Mutating a nanobody against a nuclear transport factor 2 family protein

The target is a nuclear transport factor 2 family protein from Xanthomonas: MNEKKDAERLMSELLEFAKKMLAQHGEFHPFGAYLSSSEEIVQVGVEGGSAREKVARIEASFRDLAARGGVRVFGIATNIDLAAGDGRVADAIQVFLEHRDGYCADVFFRYELDEGLTILETSAQQGDRRLFALSH

The starting binder is a nanobody, numbered sequentially rather than by an antibody scheme: QGQLVESGGGLVQPGGSLRLSCADAGSISNTFVMGWYRQAPGKERELVARIYLLGSTDYADFVKGRFTISRDNAKSTLYLQMNSLKPEDTAMYYCAKRSFDSSGGGYDYWGQGTRVTVSA

In silico complex, binder last:
């Protein structure tokens, strides 16, 4: 229905899984998910390789799925270091979201992991579309 | 908890307008969803409107385009612009939020409420 509603639904699923892995294991490896045209959410992971290599393979798989049709929005979650405005580096969950109809964003969830997981703040910025075919 | 403080309620004639404000002592940038609920005497609390992190909104059917929810992240404030007010809009209006720290459904924090009375 609304591109942002689709994106927020998928983002919530990605975030909940990332939070669970951080709380249980102190880390998580890159993973993806997508919302199908039939309202199903499908999670995608890959084994082996560096974080960058895992993201690249998830993206390749998603480009193939986009070419076949039936996907409304893709999401990819990664665990990153985020530069703070005061020069400090903070841990963050990055969720990349790309909707078939044009919406694209990176959403960042800064966190601390001490005696438990705490999400401190969020931010979003325009993302670079790279999964759905472009006719440019 | 006392982190959310509503204001802007009052007495207004039918057809009038009010703007409700909800100040969040914390930062609303860590908030997944914020919303306005209302409760008239003898009735259950009901959703009026809510707004999510990426800006999508839900409105109750009775709003019918008369109310607009918005937020100002710089001021950590949620707003409800209420136009074309009717006597049936008379209620206590509550602000609520759910942070990203909570899991599951529901709201983590509620304000104390602000009264809106619509009468001739």
């Amino acid at each position: 229905m609304n591109e942002k509603k689709d994106a927020e639904r998928l983002m919530s699923e990605l975030l909940e899984f990332a939070k669970k892995m951080l709380a249980q294991h102190g880390e998580f490896h890159p993973f993806g998910a997508y919302l199908s045209s039939s309202e199903e959410i499908v999670q995608v992971g890959v084994e082996g390789g560096s974080a960058r290599e895992k993201v690249a393979r998830i993206e390749a798989s998603f480009r193939d799925l986009a070419a076949r049709g039936g996907v409304r929005v893709f999401g990819i979650a990664t665990n990153i270091d985020l530069a703070a405005g005061d020069g400090r580096v903070a841990d963050a969950i990055q969720v990349f979201l790309e909707h078939r109809d044009g919406y694209c964003a990176d959403v960042f969830f800064r966190y601390e992991l001490d005696e438990g997981l705490t999400i401190l703040e969020t931010s979003a910025q325009q993302g670079d579309r790279r999964l759905f075919a472009l006719s440019h | 908890q006392g982190q959310l403080v509503e204001s802007g309620g009052g007495l207004v004639q039918p057809g009038g307008s009010l703007r409700l404000s909800c100040a969040d002592a914390g930062s609303i940038s860590n908030t997944f969803v914020m919303g306005w609920y209302r409760q008239a005497p003898g009735k259950e609390r009901e959703l009026v409107a809510r707004i999510y992190l990426l800006g999508s909104t839900d409105y109750a059917d009775f709003v019918k385009g008369r109310f607009t929810i918005s937020r100002d992240n710089a001021k950590s404030t949620l707003y409800l612009q209420m136009n074309s007010l009717k006597p049936e809009d008379t209620a206590m209006y509550y602000c609520a939020k759910r942070s990203f720290d909570s899991s599951g459904g529901g709201y983590d924090y509620w304000g104390q409420g602000t009264r809106v009375t619509v009468s001739a």

Structures and outcomes alike are computed, not measured, with each mutation judged by its predicted interface.

Step 1. What happens when Y52G removes an aromatic side chain from the binder's CDR2?

Result: The variant is predicted to bind better and becomes the template, the best design so far, on which further mutations are made. Gly52 only grazes the target's Glu8. Removing the ring may let CDR2 approach that residue's helix, but the starting design cannot be placed reliably, so there are no earlier contacts to compare.

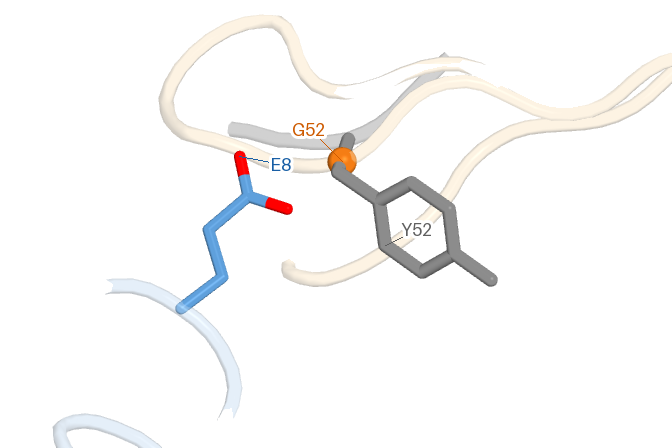
Y52G is shown near target Glu8, with the old side chain in gray, the new residue in orange and the target in blue. Only one of the repeated predictions is pictured each time, with dashes for its possible hydrogen bonds; only those that persist from model to model count as bonds in the text.

Step 2. How does the binder fare with L54R in CDR2 and R98N in CDR3?

Result: It scores far below the template, which stays. Leu54 had nestled against the target's Ala7, Glu8, Met11 and Tyr103, with a backbone hydrogen bond to Glu8, while Arg98 only brushed target Glu16. The variant has no dependable binding position. A charge in leucine's largely nonpolar site is the likelier cause, though neither mutation is isolated.

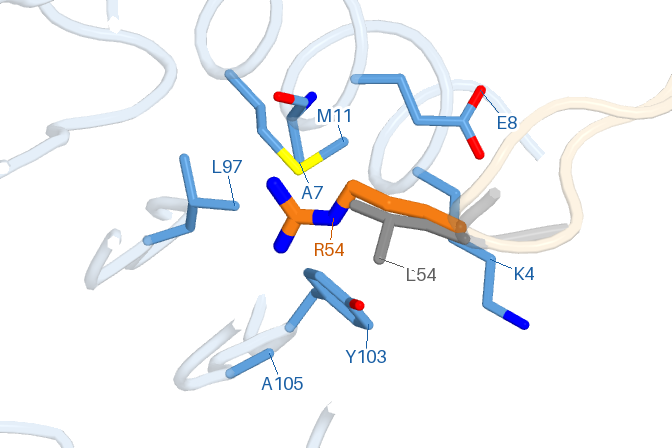
L54R is overlaid on the earlier pose, among target Lys4, Ala7, Glu8, Met11, Leu97, Tyr103 and Ala105.

Step 3. What is the effect of D101G in CDR3?

Result: The prediction is about level, and the template is kept. Asp101 lay against the target's Thr118 and Ile119 and hydrogen-bonded to the Ile119 backbone, whereas Gly101 just reaches target Lys19. Binder Leu53 and Phe100 lose their packing with target Thr122 and Ile119, respectively. Binder Asn30 settles against Ile119, which may compensate.

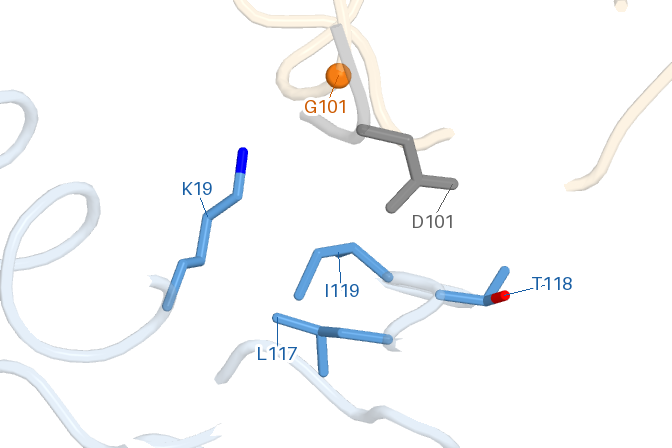
D101G is shown with target Lys19, Leu117, Thr118 and Ile119.

Step 4. What follows from D58F, which swaps an acid for an aromatic ring in CDR2?

Result: The mutation is predicted to destabilize the complex greatly and is dropped. Asp58 formed a salt bridge with Lys5 on the target's helix. Phenylalanine cannot pair with that charge, which may be part of why the variant has no reliable placement.

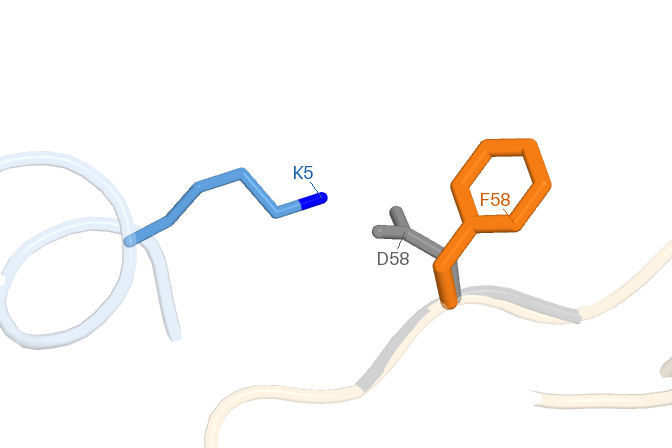
D58F is overlaid on the earlier pose, beside target Lys5.

Step 5. How do S99T and D101N, both in CDR3, compare with the template?

Result: The pair comes out ahead in the prediction, and both are carried forward. Neither serine nor threonine at 99 holds a lasting contact with the target. Asn101 retains a hydrogen bond to the target's Ile119 backbone, though not the aspartate's packing. Binder Asn30 now bonds to that backbone too, while binder Leu53 loses its packing with target Thr122. An amide can both donate and accept hydrogen bonds, which may suit this strand, but the credit cannot be divided between the mutations.

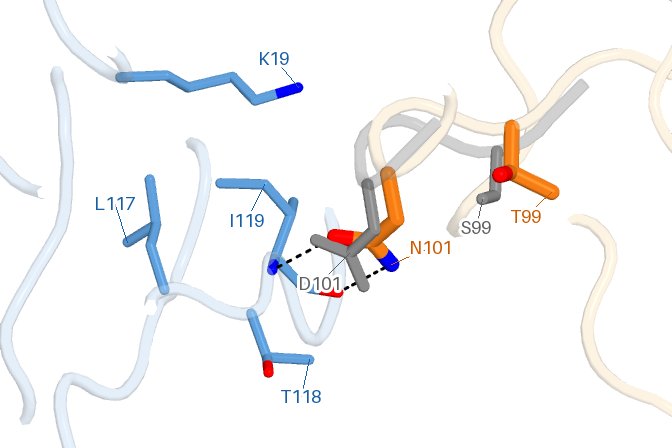
D101N and S99T are shown with target Lys19, Leu117, Thr118 and Ile119.

Step 6. What does L53F do in CDR2?

Result: It gives a far better predicted binder, which becomes the template. Like leucine, Phe53 rests on target Met11 and hydrogen-bonds through its backbone to target Glu8, but it also reaches Val107, Thr122 and Ser123 on the target's strands. Binder Phe100 gains packing against Met11. The larger, flat ring probably fills the space between helix and strands more completely.

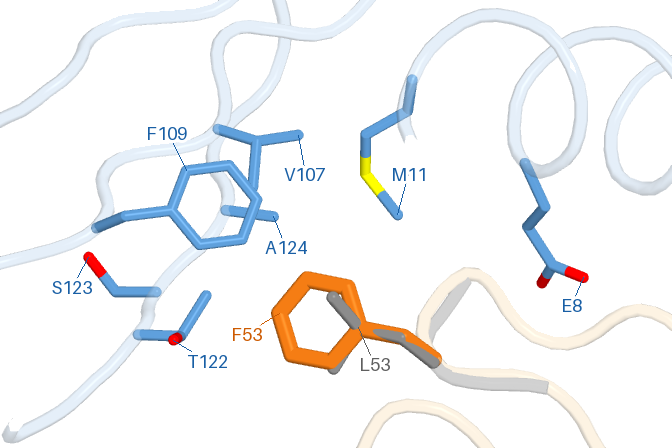
L53F is shown among target Glu8, Met11, Val107, Phe109, Thr122, Ser123 and Ala124.

Step 7. What happens when the CDR2 neighbours change together, as G52E and F53W?

Result: The variant is predicted to bind far worse, and neither mutation is kept. Gly52 sat close to target Glu8 and Phe53 spanned helix and strands, but now no convincing arrangement emerges. Glu52 might repel Glu8, or tryptophan might be too large for the site. This step cannot separate the two.

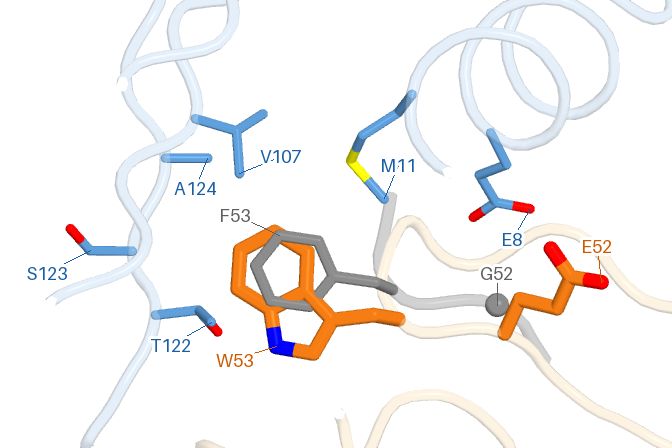
G52E and F53W are shown with target Glu8, Met11, Val107, Thr122, Ser123 and Ala124.

Step 8. How does CDR2 respond to L54Y?

Result: This variant falls far behind in the prediction, so Leu54 stays. Leucine fitted among the target's Ala7, Glu8, Met11 and Tyr103, whereas the tyrosine variant's position on the target is uncertain. Taken with the earlier arginine variant, this suggests a snug site with little room for a longer side chain with a polar tip.

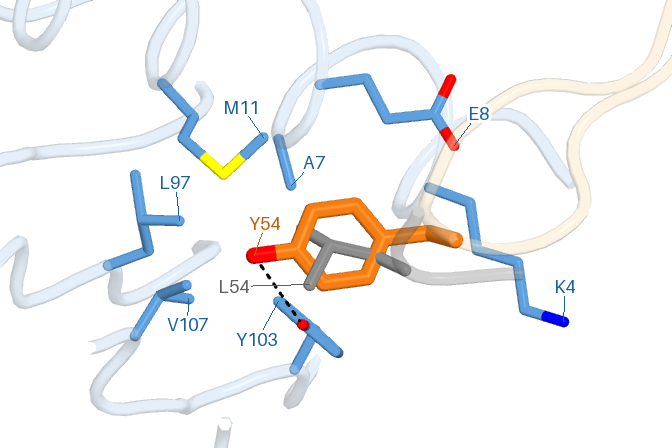
L54Y is shown among target Lys4, Ala7, Glu8, Met11, Leu97, Tyr103 and Val107.

Step 9. What comes of I28M and V33Y in CDR1?

Result: Together they are predicted to stabilize the complex, and both enter the template. Residue 28 has no persistent target contact in either form, and Tyr33 lightly meets target Glu8 where valine had no steady partner. Binder Ser29 gains a backbone-to-backbone hydrogen bond with target Thr122, while binder Phe53 loses its packing on target Met11. The benefit may be indirect, through the loop's position along the strand, and cannot be assigned to either mutation.

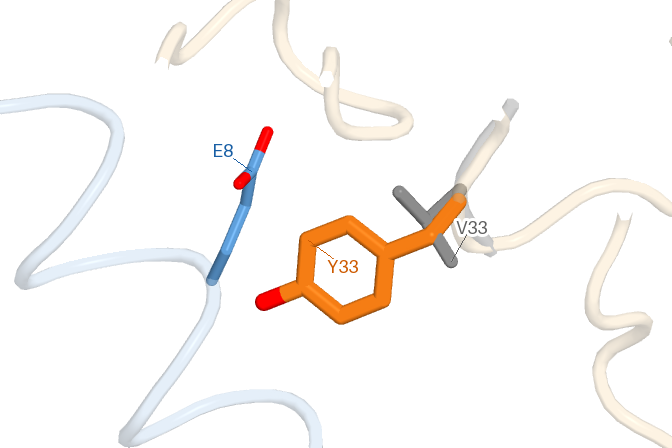
V33Y is shown near target Glu8.

Step 10. What is the effect of adding a negative charge to CDR1 with S29E?

Result: Predicted binding is essentially unchanged, and the template keeps serine. Glu29 makes the same hydrogen bonds to target Thr122 as Ser29. These use the binder's main chain, which probably explains why the side chain swap matters so little.

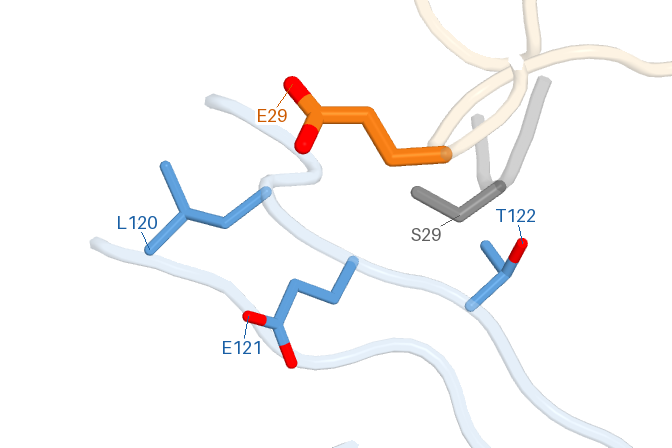
S29E is shown beside target Leu120, Glu121 and Thr122.

Step 11. How does F53W in CDR2 fare alongside N101L in CDR3?

Result: The combination is a far poorer predicted binder and is discarded. In the template, Phe53 lies against the target's Thr122 and Ser123, and Asn101 both touches target Ile119 and bonds to its backbone. The variant cannot be positioned with any certainty. Extra bulk at 53, a nonpolar side chain at 101, or both could be responsible.

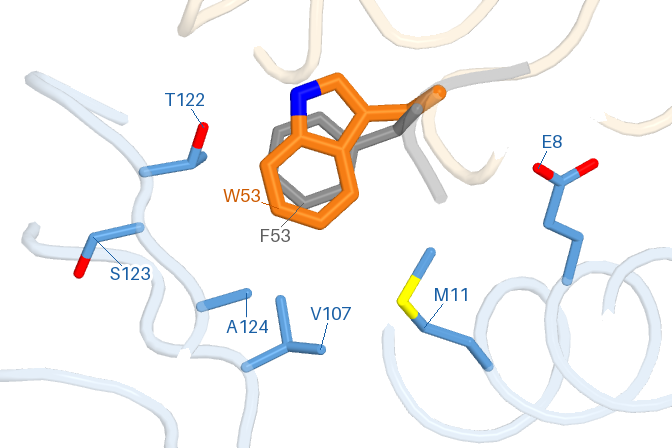
F53W is shown with target Glu8, Met11, Val107, Thr122, Ser123 and Ala124.

Step 12. What do two glycines, N30G in CDR1 and S102G in CDR3, do?

Result: The variant scores below the template and is set aside. Gly30 lacks the asparagine's hydrogen bond to the target's Ile119 backbone and only skims target Thr122. Binder Ser29 also loses its backbone pairing with Thr122. Ser102 brushed target Glu16 and Lys19, and Gly102 still brushes Lys19. The contacts point toward N30G, although added flexibility in either loop could contribute.

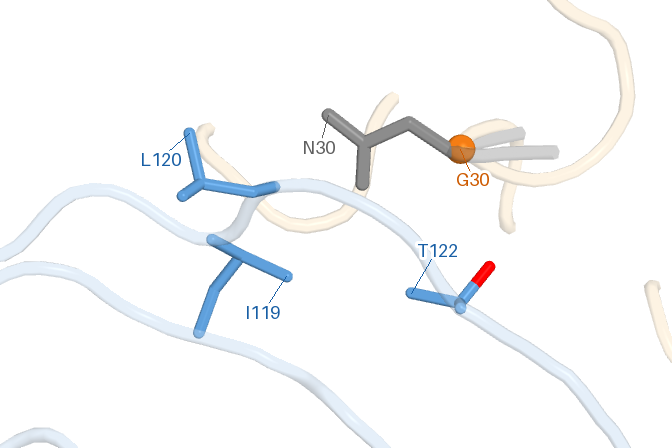
N30G is shown with target Ile119, Leu120 and Thr122.

Step 13. What happens when R98K exchanges one basic residue for another in CDR3?

Result: The two designs come out about even in the prediction, and Arg98 remains. Neither side chain engages the target consistently in this template, and the charge is conserved, so the interface probably changes little.

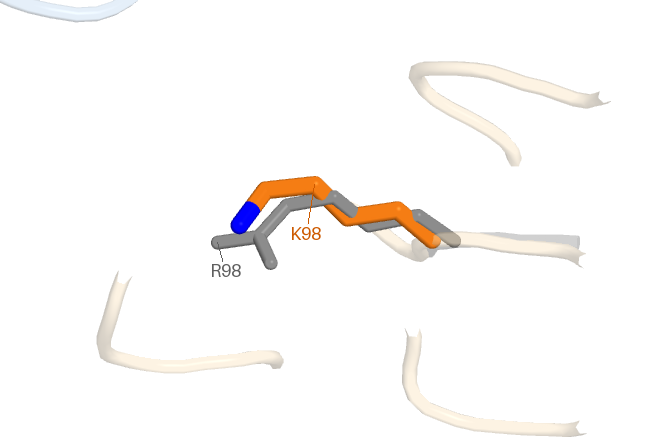
R98K is shown with no target residue close enough to be drawn.

Step 14. What follows when D58R reverses a charge in CDR2?

Result: The variant is predicted to bind worse, so Asp58 is retained. The salt bridge to target Lys5 disappears, and Arg58 finds no stable partner on the target. Both replacements tried here remove the acid and fall behind, suggesting that the charge pair matters. The contacts do not explain why arginine costs less than phenylalanine did on an earlier template.

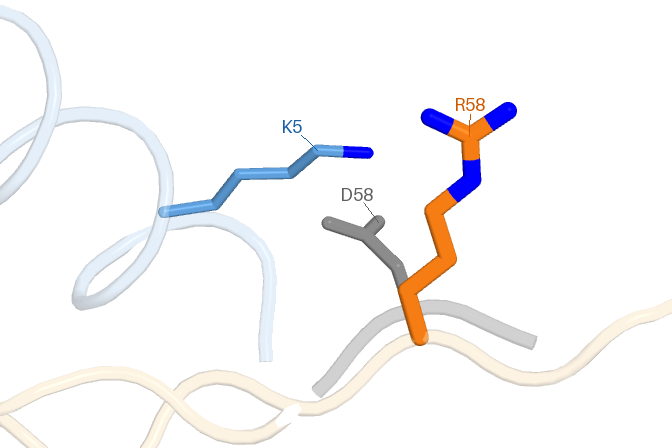
D58R is shown beside target Lys5.

Step 15. How does N101I, a branched nonpolar residue in CDR3, compare?

Result: It scores far below the template and is not kept. Asn101 hydrogen-bonded to the target's Ile119 backbone and packed against that residue. Ile101 does neither, and instead bonds through its own backbone to target Lys19. Since glycine was tolerated in place of aspartate earlier, nonpolar bulk beside the strand's polar backbone may matter as well as the missing bond.

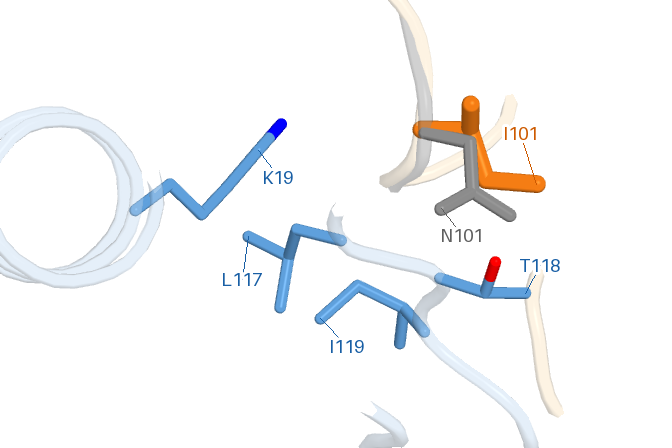
N101I is shown with target Lys19, Leu117, Thr118 and Ile119.

Step 16. What does N101L do in CDR3 on its own?

Result: It is predicted to destabilize the complex severely, and the template stands. Leu101 packs against the target's Thr118 and Ile119 and makes a backbone hydrogen bond to target Lys19. However, the asparagine's bond to Ile119 is gone, as is binder Phe100's packing on that residue. Nonpolar contact again seems a poor substitute here. This mutation alone could account for step 11, which therefore says little about tryptophan at 53.

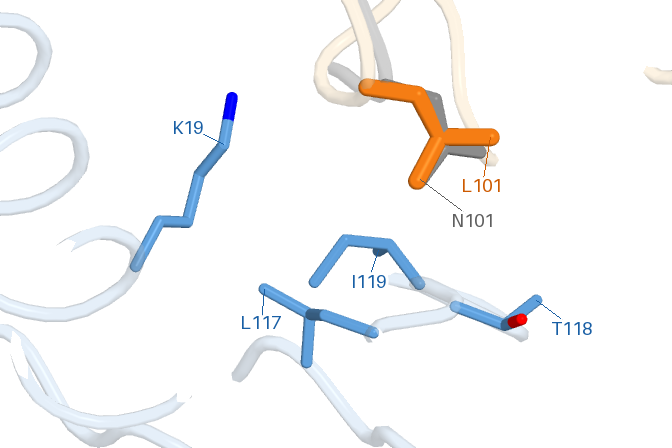
N101L is shown with target Lys19, Leu117, Thr118 and Ile119.

Step 17. What is the effect of N30R in CDR1?

Result: The variant is a poorer predicted binder, and Asn30 stays. Where asparagine hydrogen-bonded to the backbone of target Ile119, Arg30 bonds to the backbone of neighbouring Leu120 and leans on that residue. Along with the glycine variant, this suggests that a short polar side chain reaching Ile119 suits the site best.

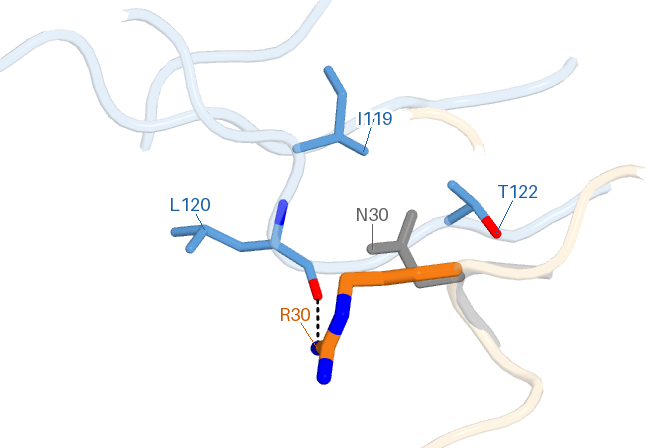
N30R is shown with target Ile119, Leu120 and Thr122.

The best design overall is the template from step 9. It carries I28M, V33Y, Y52G, L53F, S99T and D101N, has a confidently modelled interface, and is predicted to bind far better than the start.

Its sequence is: QGQLVESGGGLVQPGGSLRLSCADAGSMSNTFYMGWYRQAPGKERELVARIGFLGSTDYADFVKGRFTISRDNAKSTLYLQMNSLKPEDTAMYYCAKRTFNSSGGGYDYWGQGTRVTVSA

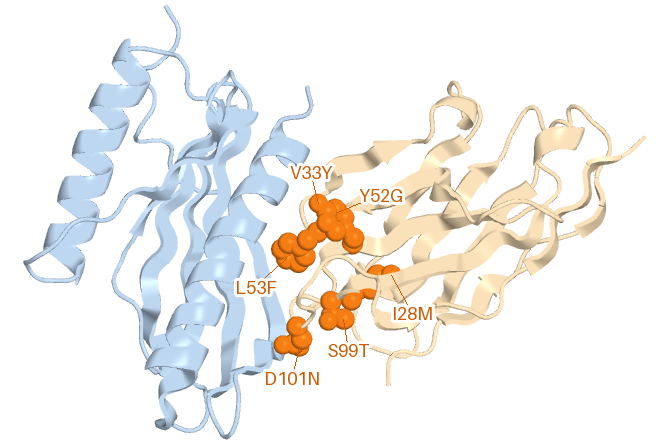
The final complex shows the target in pale blue and the binder in pale orange, with side chains that differ from the start as orange spheres.

Against this target, the predictions favor a binder that holds both the helix running from Lys4 to Lys19 and the strand around Ile119 and Thr122. The nonpolar core comes from binder Phe53 against target Thr122 and Ser123, Leu54 among target Ala7, Met11 and Tyr103, and Phe100 across target Met11, Leu15, Phe109, Ile119 and Thr122. Binder Phe32 adds packing on target Met11 and Ser12, though neither it nor Phe100 is varied here.

Along the helix, the predictions favor glycine at binder position 52 and an acid at 58 to pair with target Lys5, while the backbone of binder residues 53 to 56 and the Ser56 side chain hydrogen-bond to target Glu8. Along the strand, they favor short polar side chains, here asparagines, at binder positions 30 and 101 to meet the target's Ile119 backbone. Binder position 29 works through its main chain and accepts serine or glutamate.

The changes to avoid in the binder, by these predictions, are tyrosine at 52 or 54, loss of the acid at 58, isoleucine or leucine at 101, and arginine at 30. Arginine at 54, glutamate at 52, tryptophan at 53 and glycine at 30 are also suspect, but each appears only alongside another mutation.